# Nanobody mutations at a helix and strand site on a YciI family protein

This site on a YciI family protein from Bacteroidota mixes nonpolar leucine, valine and methionine side chains with lysine and glutamines. A binder must cover the greasy surface while accommodating its polar neighbours. All structures and outcomes here were predicted computationally and have not been tested experimentally.

Target sequence: MKEFMLLIRTQGDHLAELSPEQQQQHLKKVMTYMGGLMQSGKLNSAQPLDMEGVIISGAAGKLKDGPFNETKEVIAGYFLVQANSLEEAIQIAKENPVFEDGTGARIEVRPIKVMEGING

Starting nanobody: QVQLQESGGGLVQAGGSLRLSCTVSGRIESIAAMGWFRQAAGKGREFVAAMHWSIDYTYHTDSVKGRFTISKDSAKNTMYLQMNSLKPEDTAVYYCAHWRNPFTFFNLNEVDNWGQGTQVTVSS

Predicted structure:
Amino acid sequence: MKEFMLLIRTQGDHLAELSPEQQQQHLKKVMTYMGGLMQSGKLNSAQPLDMEGVIISGAAGKLKDGPFNETKEVIAGYFLVQANSLEEAIQIAKENPVFEDGTGARIEVRPIKVMEGING
Amino acid sequence: QVQLQESGGGLVQAGGSLRLSCTVSGRIESIAAMGWFRQAAGKGREFVAAMHWSIDYTYHTDSVKGRFTISKDSAKNTMYLQMNSLKPEDTAVYYCAHWRNPFTFFNLNEVDNWGQGTQVTVSS
């Protein structure tokens, strides 16, 4: 099996527009999704991310910090999953509850690069 | 500072029932989820069941589904594990656990606090 990063990209705080009841239903769906992946050995880690942050850019000796991207899209969290192929990882991503709320969410699916002698 | 104290372990015959309790004290407002793990002799801790502390959600691992039920009594700040149709394979030390982050709900490495453990022994 290989590792794949699933980056959850949302338009701002996607939960803020939901009613309290809808937020509870969303949380139940996420916990069920994670439980299924953990029991099948396919979930290595996951974390939500806060909406705030800083971008550091430039070169050594001239580094600068700045605000987040102006696009309104943020990374709301990630899942690090195990799958036998990119196709399987895509299917895992399609099952994520974030798509059920109609919020314009996107999931970026990226294989974890294997580097000889580091993670191998 | 959340403190967890388990009770209710003991010796029971196969097919019997036992109810574990976990009493919670301290900064209970910081709890998002609670759960049970177990550790058989010579093995690692394995997940048994969990519940969200404020919404109506519970989850049980497949090997105990239908036999074990996690629940709580909010008035007593106590979580329970009702264990029915016990099998010798259920013999283990049972630990209660809590999490402040519901997204790390099933991960034993992200547990914020553990109880001391209570022994359950199921004889044949």
């Amino acid at each position: 099996m290989k590792e794949f990063m699933l980056l959850i990209r949302t338009q701002g705080d996607h939960l803020a527009e939901l009613s309290p009841e809808q937020q509870q239903q969303h949380l139940k769906k996420v916990m069920t999704y994670m439980g299924g992946l953990m029991q099948s050995g396919k979930l290595n880690s996951a974390q939500p991310l806060d909406m705030e942050g800083v971008i550091i850019s430039g070169a050594a000796g001239k580094l600068k910090d700045g605000p987040f991207n102006e696009t309104k899209e943020v990374i709301a969290g990630y899942f690090l999953v195990q799958a036998n192929s990119l196709e399987e990882a895509i299917q895992i991503a399609k099952e994520n509850p974030v798509f059920e709320d109609g919020t314009g969410a996107r999931i970026e699916v990226r294989p974890i690069k294997v580097m000889e002698g580091i993670n191998g | 500072q959340v403190q967890l104290q388990e009770s209710g372990g003991g010796l029971v015959q196969a097919g019997g029932s036992l109810r574990l309790s976990c009493t919670v004290s301290g900064r209970i407002e910081s709890i998002a989820a609670m759960g049970w793990f177990r550790q058989a002799a010579g093995k690692g801790r394995e997940f048994v069941a969990a519940m969200h502390w404020s919404i109506d959600y519970t989850y049980h691992t497949d090997s105990v589904k239908g036999r074990f039920t996690i629940s709580k009594d909010s008035a007593k700040n106590t979580m329970y594990l009702q264990m029915n149709s016990l099998k010798p394979e259920d013999t283990a030390v049972y630990y209660c656990a809590h999490w402040r982050n519901p997204f790390t709900f099933f991960n034993l490495n992200e547990v914020d606090n553990w109880g001391q453990g209570t022994q359950v022994t199921v004889s044949s």

Numbering is sequential along each chain and follows no antibody scheme. All mutations were in the binder, and each variant was compared with the baseline, the best design up to that point.

## CDR2 and CDR3 along the helix

The predicted binding call for I55E/Y59L was a large loss. In the starting CDR2, I55 lay against target Q24, L27 and K28, and Y59 hydrogen-bonded to the backbone of target G35. The variant could not be placed reliably, so new contacts were unknown. A charge beside target L27 or the missing hydroxyl could have been responsible.

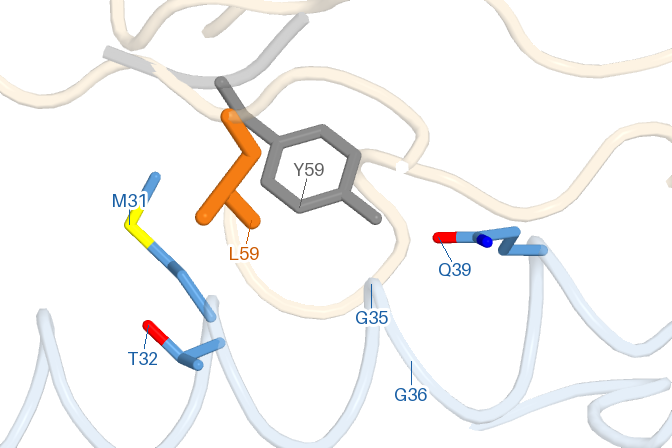
Y59L near target M31, T32, G35, G36 and Q39, with the old side chain gray, the new one orange and target residues blue. Here and below, any dashes link polar atoms that lie close in one sampled model; some don't hold up in repeat predictions, and the text doesn't count them.

Adding Y59N/F103Y was expected to leave binding about the same. N59 exchanged the contacts with target G35 for a hydrogen bond to Q39, while Y103 in CDR3 kept target V30 and P48 and also reached L27. Binder Y57 and T61 lost hydrogen bonds to the target's T32 backbone and Q39, respectively, possibly offsetting these gains. Neither mutation was retained.

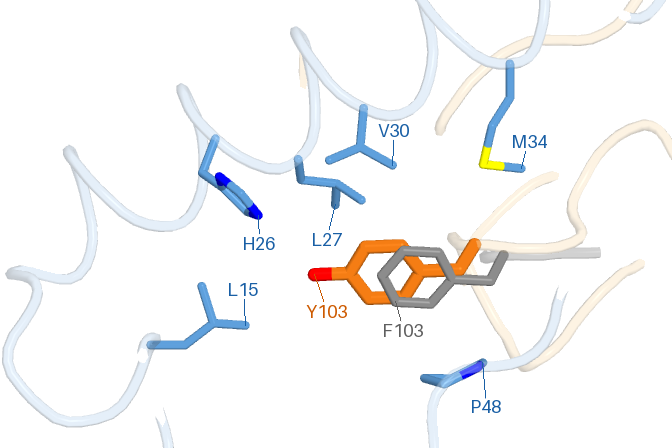
F103Y among target L27, V30, M34 and P48.

With D56E/Y57N, the nanobody was predicted to bind worse. D56 had made a backbone hydrogen bond to target K28, and Y57 had covered target K28 and M31 while hydrogen-bonding to T32. No dependable arrangement of the complex emerged. Asparagine probably could not replace the ring's broad surface, although D56E may also have contributed.

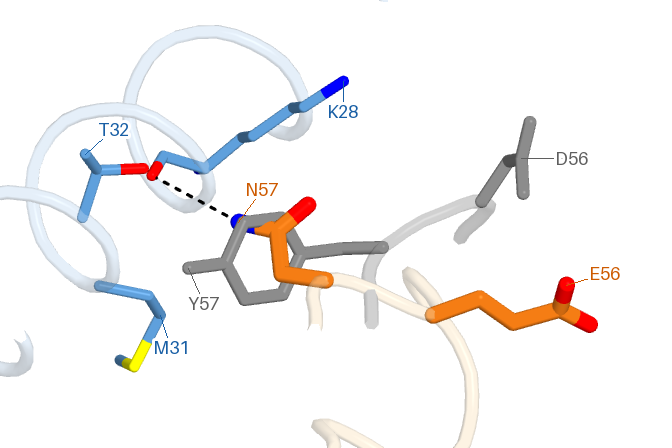
D56E and Y57N beside target K28, M31 and T32.

On this prediction, Y57F/F103Y made binding stronger, and the variant became the baseline. F57 stayed against target K28 and M31 without the hydrogen bonds to T32, suggesting that the ring mattered more than its hydroxyl. Y103 again reached target L27. Elsewhere, Y59 gained a hydrogen bond to the target G36 backbone, and N101 lost its bond to target Q47. Neither mutation was tested alone.

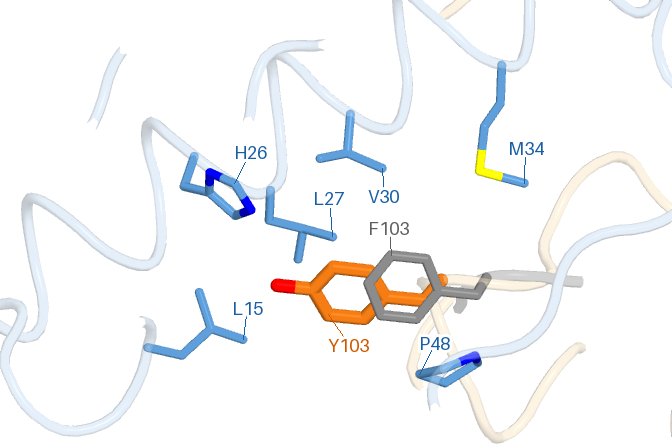
F103Y with target H26, L27, V30 and P48.

## CDR3 near the strand, and its CDR2 partners

The computed call for F106G/E110R was a gain in binding, and both mutations were carried forward. F106 had rested on target M34, G35 and M38, whereas glycine only grazed M38. R110 gave up the glutamate's hydrogen bond to target Q47. These local losses did not explain the gain. Removing the bulky ring or reversing the charge may have let the binder settle differently, since D56 formed a salt bridge with target K28, and D62 and N101 gained hydrogen bonds to target Q39 and Q47, respectively.

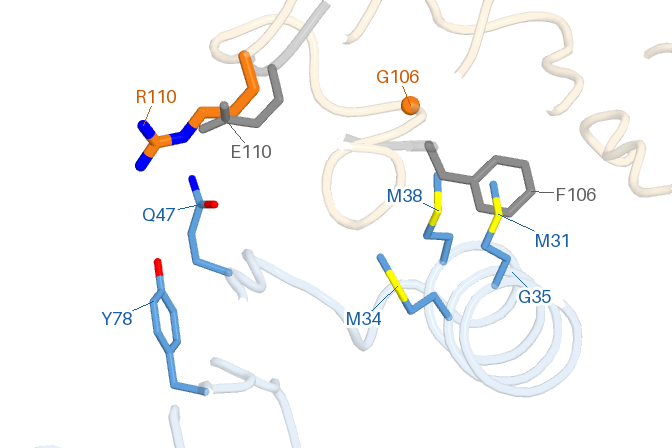
F106G and E110R near target M34, G35, M38 and Q47.

Adding I55L/R110G was predicted to weaken binding greatly. L55 held target Q24 but no longer covered L27 or K28, while G110, like arginine, scarcely met target Q47. The D56 salt bridge disappeared, as did the contacts of N101 with target Q47 and P48. Leucine is about as nonpolar as isoleucine, so its different branching, or extra loop flexibility from glycine, was a plausible cause.

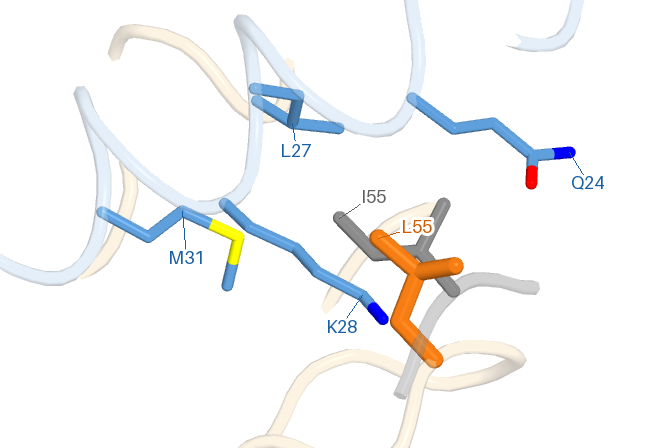
I55L beside target Q24, L27, K28 and M31.

## The periphery and the helix end

With I31T/M34L/L108E, the nanobody was expected to bind about equally well, and the baseline stood. Binder positions 31 and 34 in CDR1 and 108 in CDR3 had no persistent target contact before or after, consistent with their tolerating these changes.

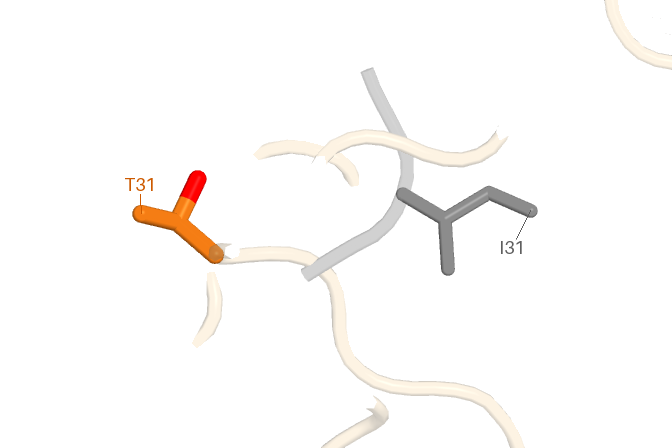
I31T, with the old binder laid onto the new pose and no target residue close enough to draw.

As modelled, Y59T/G106L made binding much weaker. T59 traded the ring's contact with target G35 for a hydrogen bond to Q39, and L106 restored packing against target M38. Although binder T104 and R110 gained contact with target Q47, the D56 salt bridge, the N101 hydrogen bond and the contact of P102 with target M31 were lost. Glycine leaves a helix surface open for a flat ring, so removing Y59 may have been costly, as may refilling position 106.

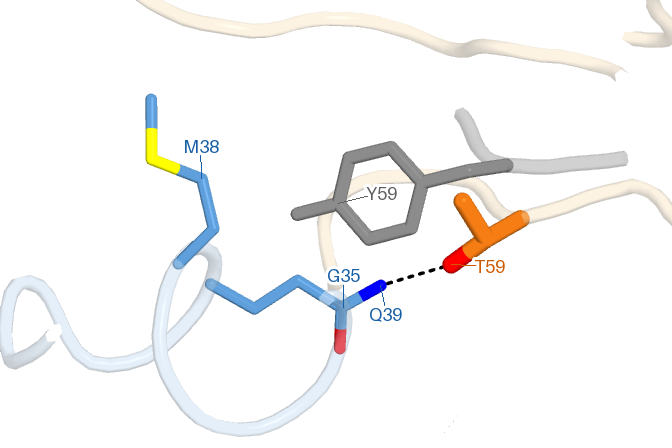
Y59T near target G35, M38 and Q39.

The predicted binding call for R100A/L108E was essentially no change, and neither mutation was kept. Both CDR3 positions lacked lasting target contact in either form, which may explain why making the loop more negative had little effect.

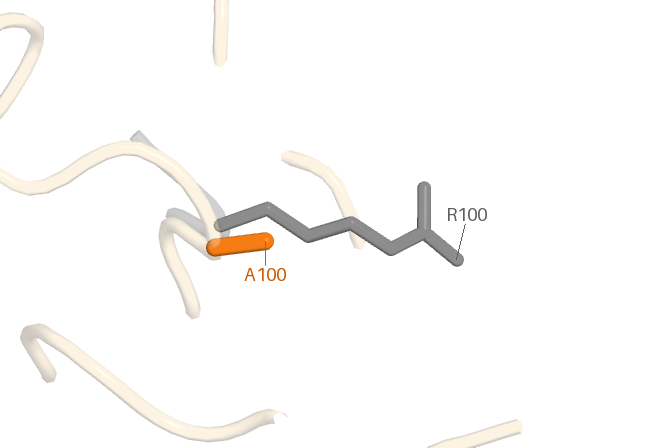
R100A, with no target residue near enough to show.

Adding I31T/A33V/L108E was predicted to tighten binding, and all three entered the baseline. T31 and E108 remained without stable target contact, but V33 in CDR1 now brushed target M31, and binder D62 gained a backbone hydrogen bond to target Q39. Because I31T and L108E had appeared in neutral variants, slightly more nonpolar bulk beside the methionine was a plausible explanation, though A33V was never isolated.

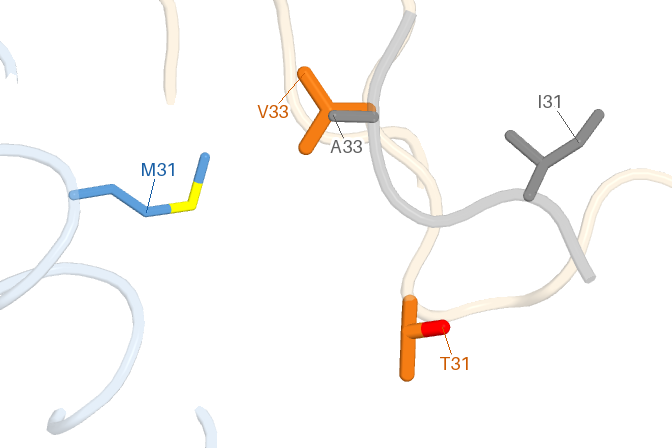
A33V and I31T with target M31.

## CDR2 on the helix face

With I55D/F57Y, the nanobody was predicted to bind far worse. D55 kept contact with target K28 but lost Q24 and L27. Y57 stayed on target M31 and recovered its hydrogen bonds to T32, yet D56 lost its backbone bond to target K28, and P102 and Y103 lost target M31 and L27, respectively. The added hydrogen bonds apparently could not compensate for reduced nonpolar coverage.

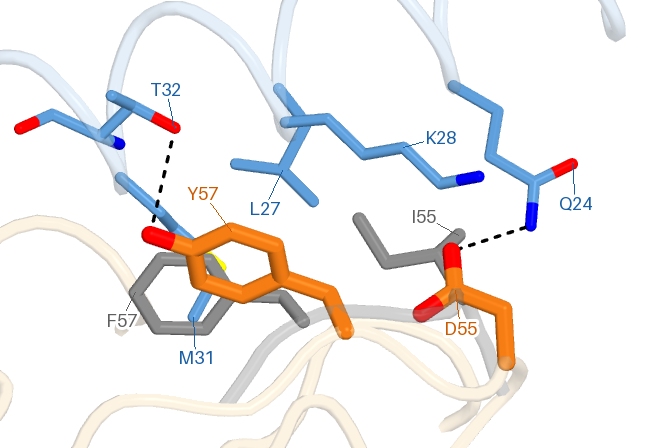
I55D and F57Y beside target Q24, L27, K28, M31 and T32.

On this prediction, I55L/F57L made binding much weaker. This time L55 retained target Q24, L27 and K28, while L57 touched target K28 and M31 instead of M31 and T32. Binder D56 lost both its backbone bond and its salt bridge to target K28, and D62 lost its backbone bond to target Q39. Hydrophobicity alone thus seemed insufficient, and the shapes flanking D56 may help to position it.

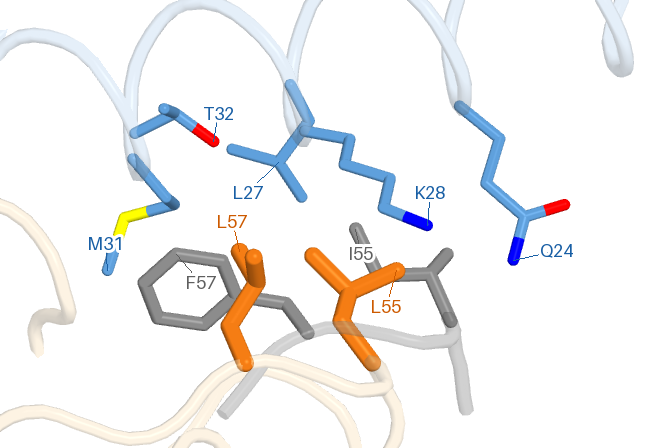
I55L and F57L near target Q24, L27, K28, M31 and T32.

The computed call for D56L/Y59N/R110K was a loss in binding. L56 preserved the backbone hydrogen bond to target K28 but had no charge for the salt bridge. N59 only skimmed target G35, M38 and Q39, and K110 remained marginal at target Q47. Y59N had earlier appeared in a neutral variant, which pointed tentatively to the lost charge pair, although that baseline differed.

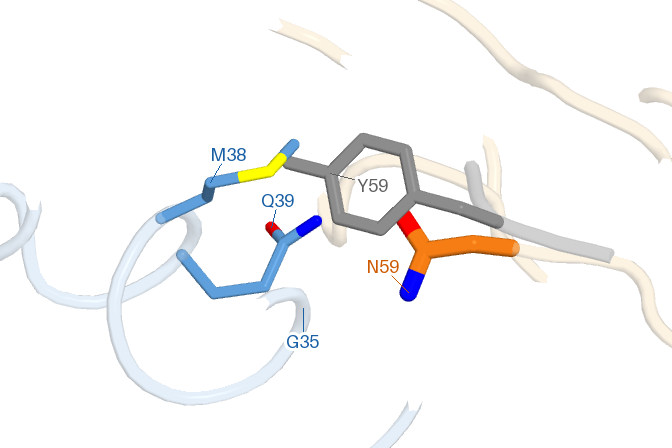
Y59N beside target G35, M38 and Q39.

Adding I55T/T104F was expected to make binding weaker. F104 in CDR3 lay against target Q47, which threonine had only grazed, but T55 retained just target Q24. The D56 backbone bond and the contact of Y103 with target L27 also disappeared. Threonine branches like isoleucine but is shorter and more polar, so it may have been unable to span this stretch of helix.

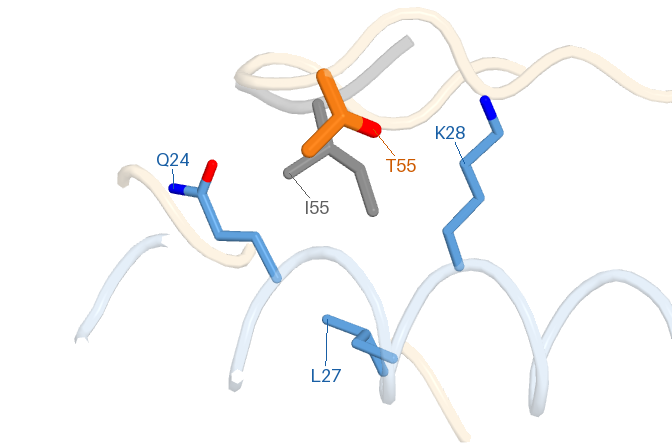
I55T near target Q24, L27 and K28.

With F57T/R110K, the nanobody was predicted to bind far worse. T57 touched target K28 and M31 but left T32, while K110 kept the positive charge and slight contact with target Q47. Binder H52 lost target M31, I55 lost target K28, and D56 lost its backbone bond. Because these losses clustered in CDR2, removal of the ring was the likelier cause.

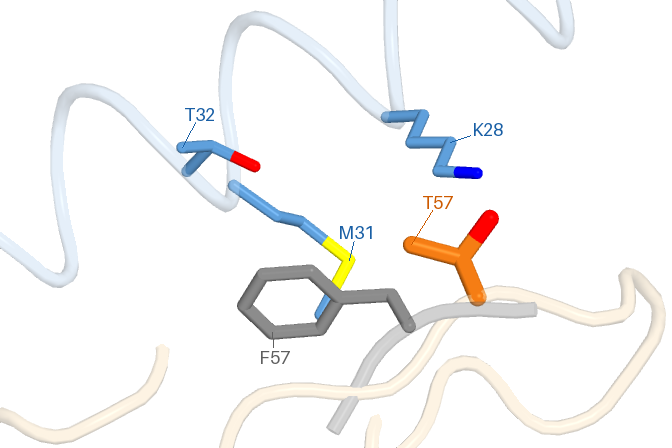
F57T beside target K28, M31 and T32.

## The interface as a whole

The best design carried I31T/A33V/Y57F/F103Y/F106G/L108E/E110R and was predicted to bind far better than the starting nanobody, with a confidently modelled interface.

Final nanobody: QVQLQESGGGLVQAGGSLRLSCTVSGRIESTAVMGWFRQAAGKGREFVAAMHWSIDFTYHTDSVKGRFTISKDSAKNTMYLQMNSLKPEDTAVYYCAHWRNPYTFGNENRVDNWGQGTQVTVSS

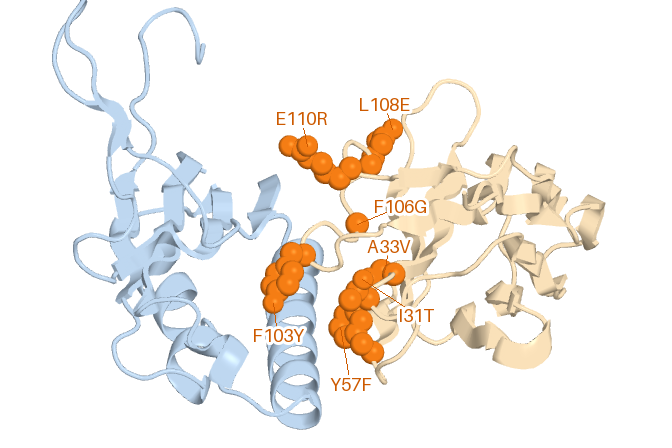
The final complex, with the target pale blue, the binder pale orange and side chains that differ from the start shown as orange spheres.

The predictions favored closely fitted nonpolar cover over the target helix: isoleucine at binder position 55 against Q24, L27 and K28, phenylalanine at 57 against M31 and T32, and tyrosine at 59 over G35. In CDR3, P102, Y103 and F105 together covered target L27, V30, M31, M34, M38 and P48. Polar anchors bordered this patch, with an aspartate at 56 pairing with target K28, and D62 and N101 hydrogen-bonding to target Q39 and Q47.

Glycine at 106, arginine at 110 and valine at 33 were favored within combinations, while binder positions 31, 34, 100 and 108 tolerated the changes tried. Although mutations were always tested together, the predictions argued against replacing I55, even with leucine, removing the ring at 57, or giving up D56. They also disfavored new contacts that came at the expense of the polar bonds to target K28.